Researcher: The target is acylphosphatase from a Gammaproteobacteria bacterium, and the binder is an 81-residue minibinder.
Target sequence: MAAIRVQVYGTVQGVGFRYHTRNQAVALHLAGWVKNMHDGSVTVQAQGDAQHLAQLLEWLHQGPPHCRVARVESDWVAAEKDLTGFATY
Starting binder sequence: SRIKMMTAIRIYARMFEQNIPRIKKRPTKELFESAQMSINALKELYEEATPDDLDEKELEELKKLIEKFEAILERLKKANQ

A model of the two together, with the target as the first chain:
């Protein structure tokens, strides 16, 4: 099982971004979390099926309505053992 | 579906390719591991593909892509012993 950590930059805080990200991840059966960062960006970490991870990453480039995603950076990270569900921080 | 599968292949191929100049500049264990994880994701796509995802020609092309990336990574490992 592989995990991706994604940093999302733009107008992405205070606009429902984390809520919609969690809903997407849950629908894709991915475990992980989404967190607002102090610099105004959002970090997403997700693990699960490779095809579903790619779909989440593609969606993150678009984002939900009323958000503006300017840049997305992604890297592989170690999967978290025994992680279930998808949390918002 | 075919569109979702082709998107996934493109994403993981891009992630592999982005690591190559990083490895050439500063070859670290972490960067080699990250490049290998992109290959592993492509292999997972290969093993999971159905005929509705990829036809036989496309599946063979994916196999060749994986082999190409493995060869690239092996050459970089040898160059940085």
């Amino acid at each position: 099982m592989a995990a991706i950590r994604v940093q999302v930059y733009g107008t992405v805080q205070g606009v429902g971004f984390r809520y919609h990200t969690r809903n997407q991840a849950v629908a894709l059966h991915l475990a992980g979390w989404v967190k607002n960062m102090h610099d105004g960006s959002v970090t997403v970490q997700a693990q699960g099926d490779a095809q579903h991870l790619a779909q989440l990453l593609e969606w993150l480039h678009q984002g939900p309505p009323h958000c503006r995603v300017a840049r997305v950076e992604s890297d592989w990270v170690a999967a978290e053992k025994d992680l279930t569900g998808f949390a918002t921080y | 579906s075919r569109i979702k599968m082709m998107t996934a292949i493109r994403i993981y191929a891009r992630m592999f390719e982005q690591n190559i100049p990083r490895i050439k500049k500063r070859p670290t264990k972490e960067l080699f591991e990250s490049a290998q994880m992109s290959i592993n994701a492509l292999k997972e796509l290969y093993e999971e593909a159905t005929p509705d995802d990829l036809d036989e020609k496309e599946l063979e092309e994916l196999k060749k892509l994986i082999e190409k990336f493995e060869a690239i990574l092996e050459r970089l490992k040898k160059a940085n012993q």
Structures and binding changes alike are computed: a structure prediction model judges how good each interface looks, and nothing is measured in the lab. The starting binder is the first baseline. Is the T7E + M15D mutant predicted to bind the target worse than the baseline?

Modeller: Yes, far worse, so the baseline stays. In the baseline, Thr7 on the binder's first helix sits against target Glu58, and Met15 on the same helix lies against target Ser74, Asp75 and Trp76. With both mutations the model no longer finds a trustworthy placement, so there are no new contacts to read. A likely reason is charge: each mutation puts an acid beside an acid of the target. The two came together, so neither can be blamed alone.

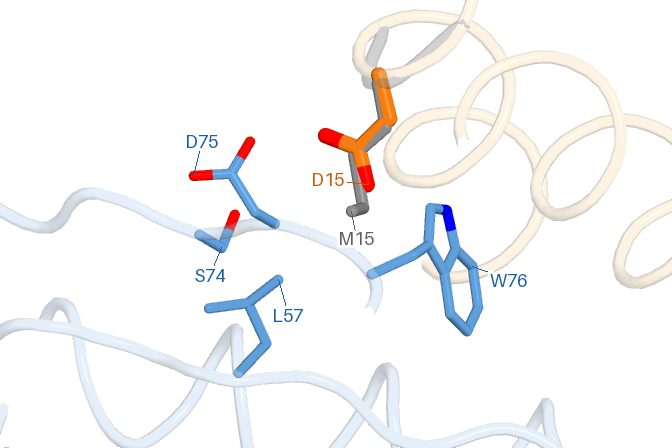
M15D laid onto the earlier design's pose, with the old side chain in gray, the new one in orange and target residues Leu57, Ser74, Asp75 and Trp76 in blue. Here and below, any dashes link polar atoms that lie close in one sampled model; the text goes by what most predictions agree on, which may be fewer bonds.

Researcher: What does Y12S do to predicted affinity for the target?

Modeller: It lowers it, by a large margin, and the baseline is unchanged. Tyr12 is on helix 1. Its ring lies against target Ala50, Ala54 and Trp76, and its side chain hydrogen-bonds to the backbone of Ala50 and Ala54. With serine there, the binder has no reliable predicted position on the target. Serine is probably too small to fill the space the ring occupied.

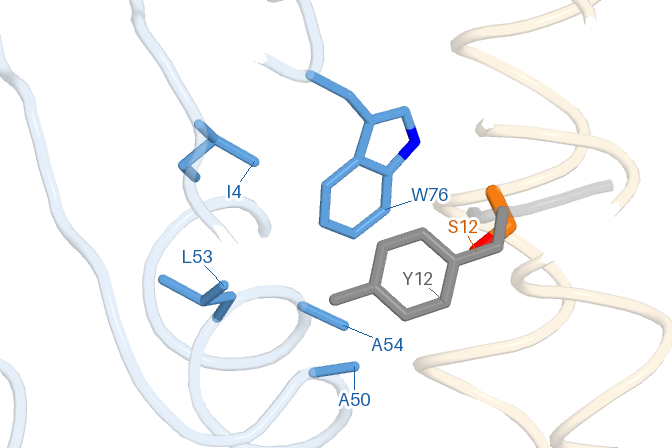
Y12S, with target residues Ile4, Ala50, Leu53, Ala54 and Trp76.

Researcher: Weaker or stronger, by prediction: the binder with K4L?

Modeller: Weaker, so K4L isn't kept. Lys4, near the start of helix 1, rests against target Gln55, and Leu4 still does. Nearby, the binder's Ala8 gains contact with target Gln51 and Ile11 with target Leu57, while Glu44 on helix 2 loses target Ala50. Those gains and losses don't clearly explain the drop. One possibility is that a greasy side chain gains little beside a polar glutamine.

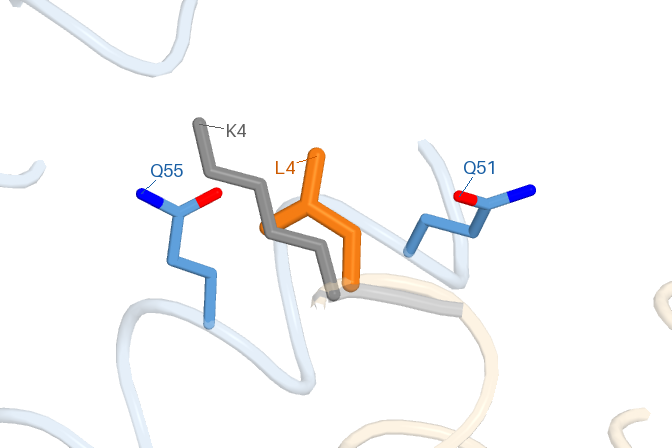
K4L, with target residues Gln51 and Gln55.

Researcher: Is predicted binding preserved in the Y12N mutant?

Modeller: No, it's greatly reduced, and the baseline holds. This is the same Tyr12, set against target Ala50, Ala54 and Trp76. Asparagine can still form hydrogen bonds, yet the model again can't place the complex with confidence. That suggests polarity alone doesn't replace the bulk of an aromatic ring here.

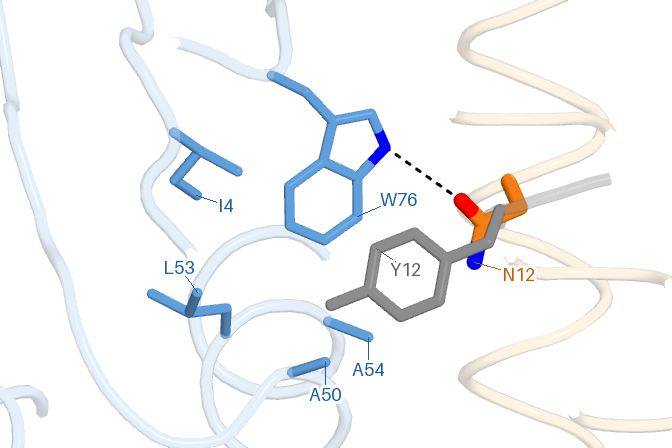
Y12N, with target residues Ile4, Ala50, Leu53, Ala54 and Trp76.

Researcher: Is the Y12L + M15V mutant worse than the baseline at binding the target, as predicted?

Modeller: Yes, far worse, and neither mutation is carried forward. Tyr12 and Met15 are neighbours along the target-facing side of helix 1, and both touch target Trp76. Both replacements are nonpolar but smaller, and the predicted complex loses its definition. Lost bulk is a plausible cause, though the pair doesn't show which position matters more.

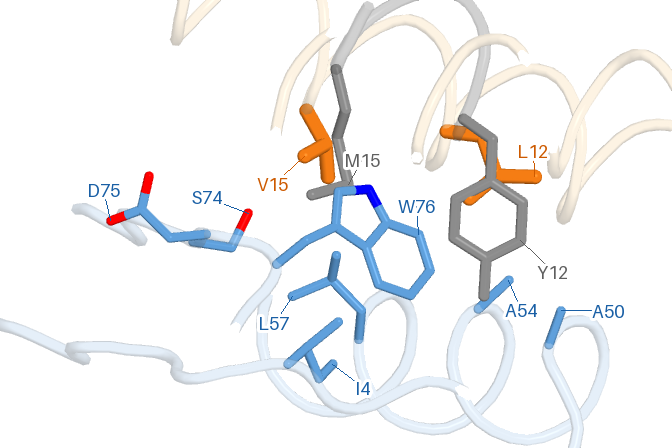
Y12L and M15V, with target residues Ile4, Ala50, Ala54, Leu57, Ser74, Asp75 and Trp76.

Researcher: What does R14K do to predicted affinity?

Modeller: It leaves it about the same, so the baseline keeps Arg14. This helix 1 residue has no lasting contact with the target in the baseline, and Lys14 has none either. The mutation also keeps the positive charge, so a neutral result is unsurprising.

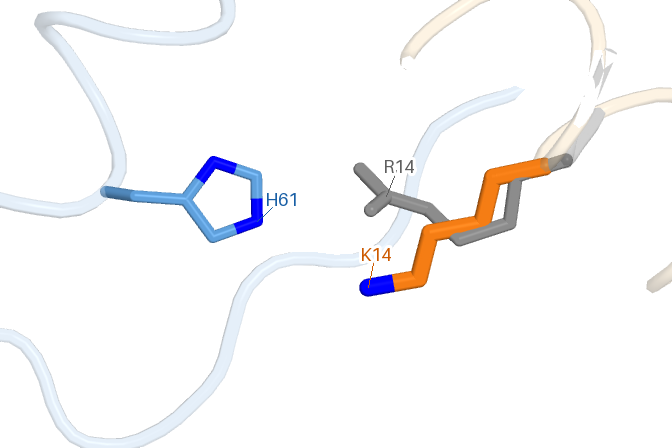
R14K, with target residue His61.

Researcher: Weaker or stronger, by prediction: the binder with L45Y?

Modeller: Weaker, and Leu45 stays. Leu45, on helix 2, lies against target Ala50 and Gln51; Tyr45 keeps only Gln51. Elsewhere, the binder's Met37 loses target Ala2 and Glu44 loses Ala50, although Glu44 also moves away from the like-charged target Asp49. On helix 1, Ile11 and Met15 gain target Leu57, and Arg14 gains His61. The larger tyrosine may not fit as well beside Ala50, but the mixed changes leave that uncertain.

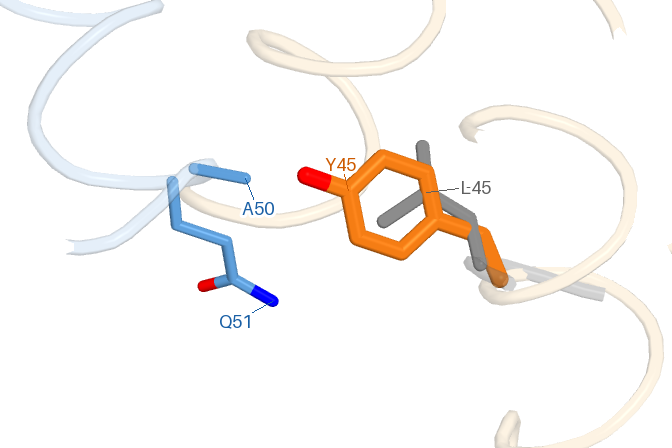
L45Y, with the old binder laid onto the new pose and target residues Ala50 and Gln51.

Researcher: Is predicted binding preserved in the Y12M + E48L mutant?

Modeller: No, it's reduced, so both mutations are dropped. Met12 still touches target Ala50, Ala54 and Trp76, but it lacks tyrosine's hydrogen bonds to the target backbone. Glu48, on helix 2, sits near target Asp49, an unfavourable pairing of like charges; Leu48 removes it and makes no steady contact of its own. Binder Gln18 gains a hydrogen bond to the backbone of target Ser74, while Met37 and Glu44 lose their contacts with Ala2 and Ala50. Losing the aromatic ring is one possible reason for the decline, but the pair can't prove it.

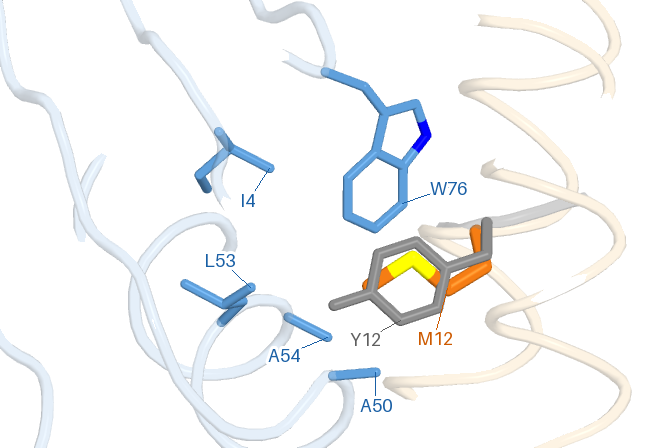
Y12M, with target residues Ile4, Ala50, Leu53, Ala54 and Trp76.

Researcher: Is the Y12F mutant worse than the baseline at binding the target, as predicted?

Modeller: No, it is better, and Y12F becomes part of the baseline. Phe12 keeps the contacts with target Ala50, Ala54 and Trp76 while giving up tyrosine's hydrogen bonds to the backbone. Ile11 and Met15 of the binder now also reach target Leu57, and Arg14 hydrogen-bonds to target His61. Met37 loses Ala2, and Glu44 leaves the neighbourhood of Ala50 and Asp49. The likely reading is that a less polar ring suits this largely nonpolar spot. The surrounding shifts resemble those with L45Y, which came out weaker, so they don't explain the gain by themselves.

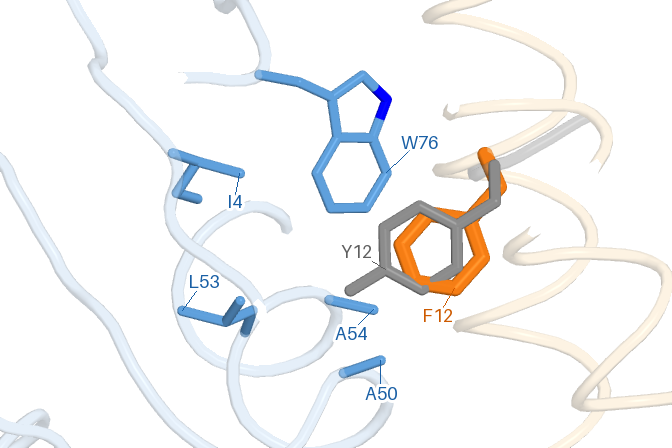
Y12F, with target residues Ile4, Ala50, Leu53, Ala54 and Trp76.

Researcher: With Phe12 in the baseline, what does K4I + M37Q do to predicted affinity?

Modeller: It leaves it about the same, so neither mutation is adopted. Ile4 keeps target Gln55 and adds Gln51. On helix 2, Gln37 still lies against target Trp76, as Met37 did. The preserved contacts fit a neutral result, though small opposing effects could be cancelling out.

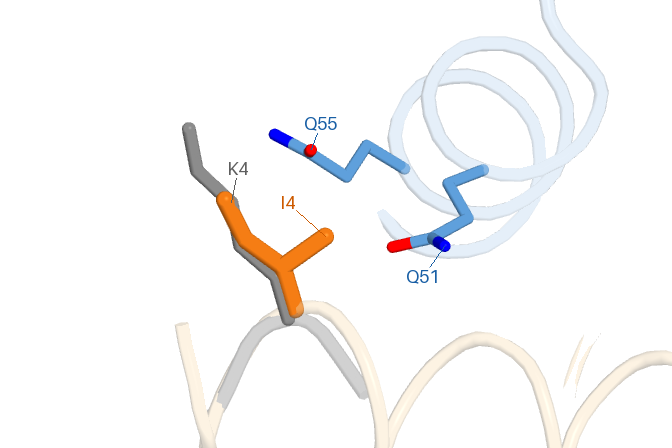
K4I, with target residues Gln51 and Gln55.

Researcher: Weaker or stronger, by prediction: the binder with R22H?

Modeller: Neither; it's about equal, and the baseline keeps Arg22. Arg22, towards the end of helix 1, forms a salt bridge with target Asp75. His22 makes no steady contact, yet the prediction hardly moves. That suggests this salt bridge adds little to the predicted interface.

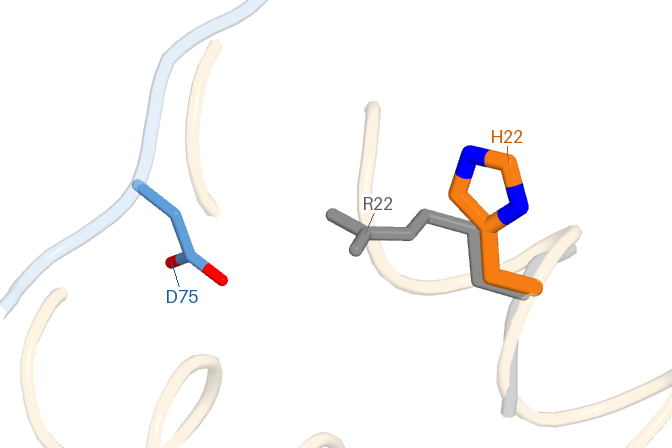
R22H, with target residue Asp75.

Researcher: Is predicted binding preserved in the A8K + L45Q mutant?

Modeller: No, it's greatly reduced, and the baseline remains as it was. Ala8 on helix 1 and Leu45 on helix 2 both touch target Gln51. With the two mutations, the model has no dependable arrangement to offer. Lysine is much larger than alanine, so crowding at position 8 is a reasonable suspicion, but the double mutant doesn't separate it from L45Q.

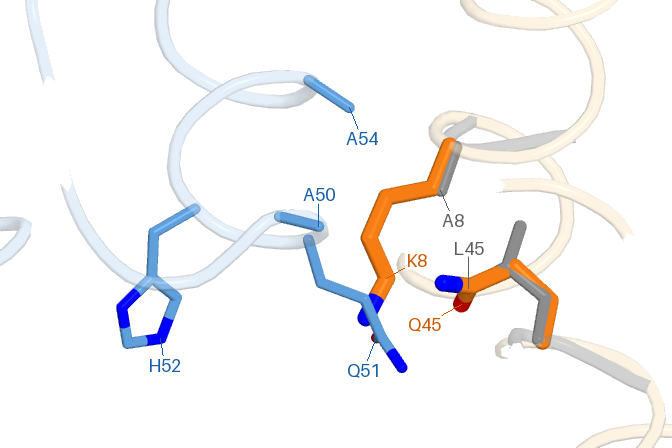
A8K and L45Q laid onto the earlier design's pose, with target residues Ala50, Gln51, His52 and Ala54.

Researcher: Is the Q18M mutant worse than the baseline at binding the target, as predicted?

Modeller: No, it is about equivalent, so Gln18 stays. Gln18, on helix 1, has only a marginal touch on target Val72 and Ser74, and Met18 has no steady contact. Ser34 on helix 2 gains a hydrogen bond to the backbone of target Trp76. With so little contact at position 18 to begin with, there is probably little to lose.

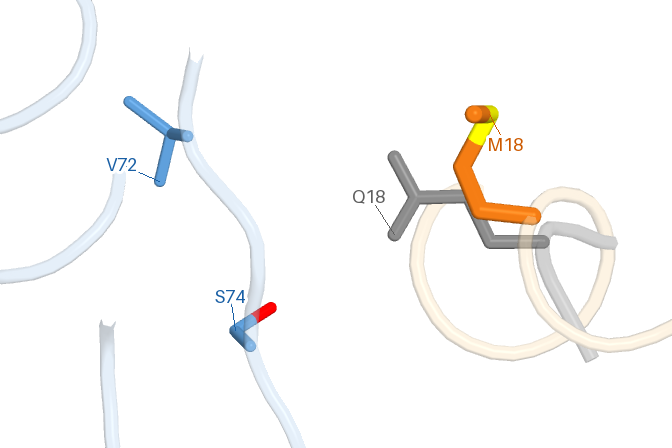
Q18M, with target residues Val72 and Ser74.

Researcher: What does F12M + Q18Y do to predicted affinity?

Modeller: It lowers it sharply, and the baseline keeps Phe12 and Gln18. Phe12 lies against target Ala50, Ala54 and Trp76. Once both residues change, the predicted complex is no longer well defined. Losing the aromatic ring at 12 may contribute, but the larger Tyr18 arrives at the same time, so the cause stays open.

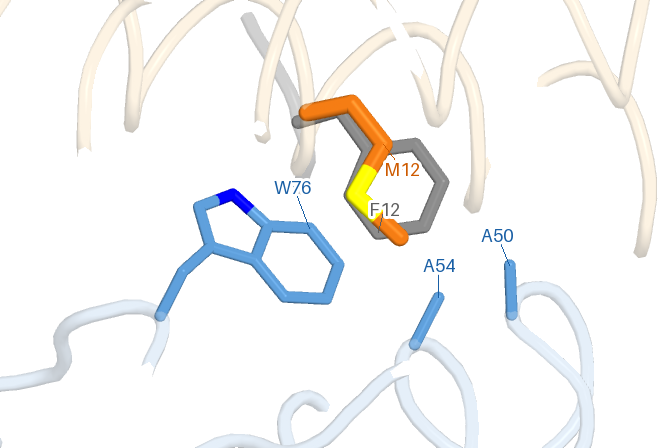
F12M, with target residues Ala50, Ala54 and Trp76.

Researcher: Weaker or stronger, by prediction: the binder with L45R + E48K?

Modeller: Stronger, and both mutations join Phe12 in the baseline. Leu45 only rested against target Gln51, whereas Arg45 hydrogen-bonds to it. Glu48 had a faint touch on Gln51, and Lys48 has no steady contact. Elsewhere, Lys4's backbone hydrogen-bonds to target Gln51, while the side chains of Gln18 and Ser34 hydrogen-bond to the backbone of target Val72 and Trp76. A polar partner for a polar glutamine is a sensible explanation, but the gain belongs to the pair.

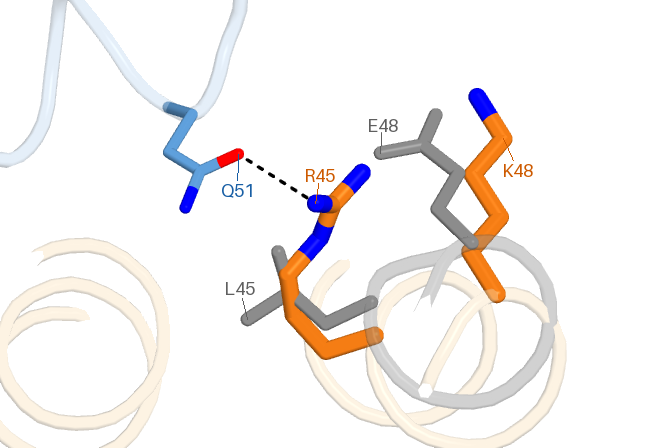
L45R and E48K, with target residue Gln51.

Researcher: Is predicted binding preserved in the S34G mutant?

Modeller: No, it's reduced, so Ser34 stays. Ser34, early in helix 2, hydrogen-bonds to target Asp75 and to the backbone of Trp76. Gly34 has no side chain to do either and only grazes Trp76. The binder also shifts: Lys4 loses Gln51 and Gln55, and Arg10 loses its salt bridge with target Glu58. Gln18 gains hydrogen bonds to Asp75 and the backbone of Ser74, and Ile11 reaches His61. The lost serine hydrogen bonds probably matter, despite those gains.

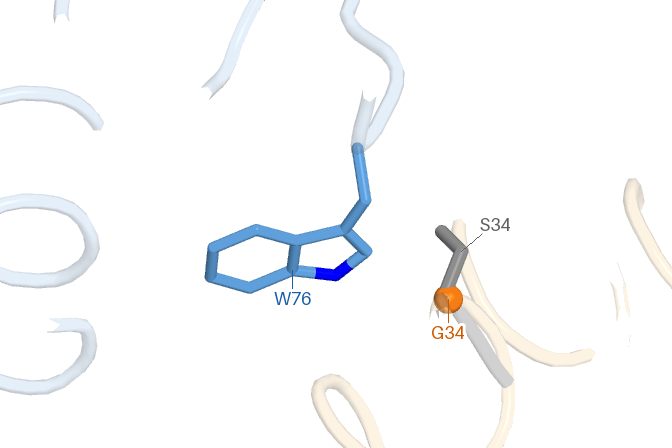
S34G, with the old binder laid onto the new pose and target residue Trp76.

Researcher: Which design is best overall?

Modeller: The baseline carrying Y12F + L45R + E48K, predicted to be far better than the starting binder.
Final binder sequence: SRIKMMTAIRIFARMFEQNIPRIKKRPTKELFESAQMSINALKERYEKATPDDLDEKELEELKKLIEKFEAILERLKKANQ

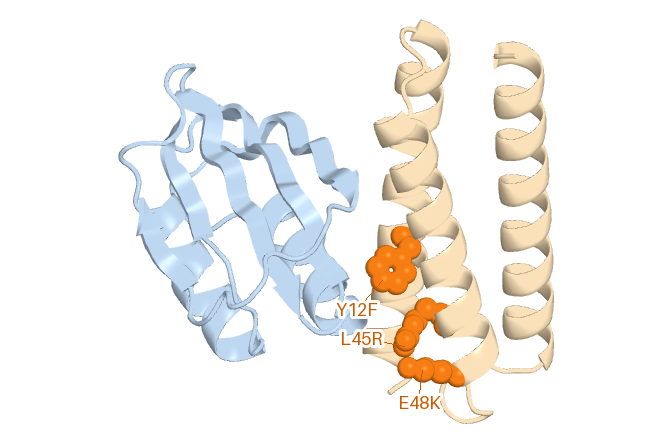
The whole final complex, with the target in pale blue, the binder in pale orange and the side chains that differ from the start as orange spheres.

Researcher: What does this target want from a binder?

Modeller: The predictions favor an aromatic residue at position 12, against target Ala50, Ala54 and Trp76. Phenylalanine beats tyrosine, serine and asparagine fail badly, and leucine or methionine did poorly in every pair tested. Nearby, a sizeable nonpolar residue at 15 looks sensible, though it was only changed alongside others.

On helix 2, they favor serine over glycine at 34, where it hydrogen-bonds to Asp75 and the backbone of Trp76. At 45, arginine, tested with Lys48, suits target Gln51, while tyrosine is weaker. Glutamine failed there only alongside A8K, so it remains unresolved.

Positions 14, 18 and 22 look more forgiving: lysine, methionine and histidine, respectively, were roughly neutral. Position 4 is less clear, since leucine weakens binding but isoleucine, paired with M37Q, does not.

The predictions advise against shrinking residue 12, and suggest caution about placing acids near target Glu58 and Asp75 or a bulky lysine at position 8. Those last two warnings rest on double mutants.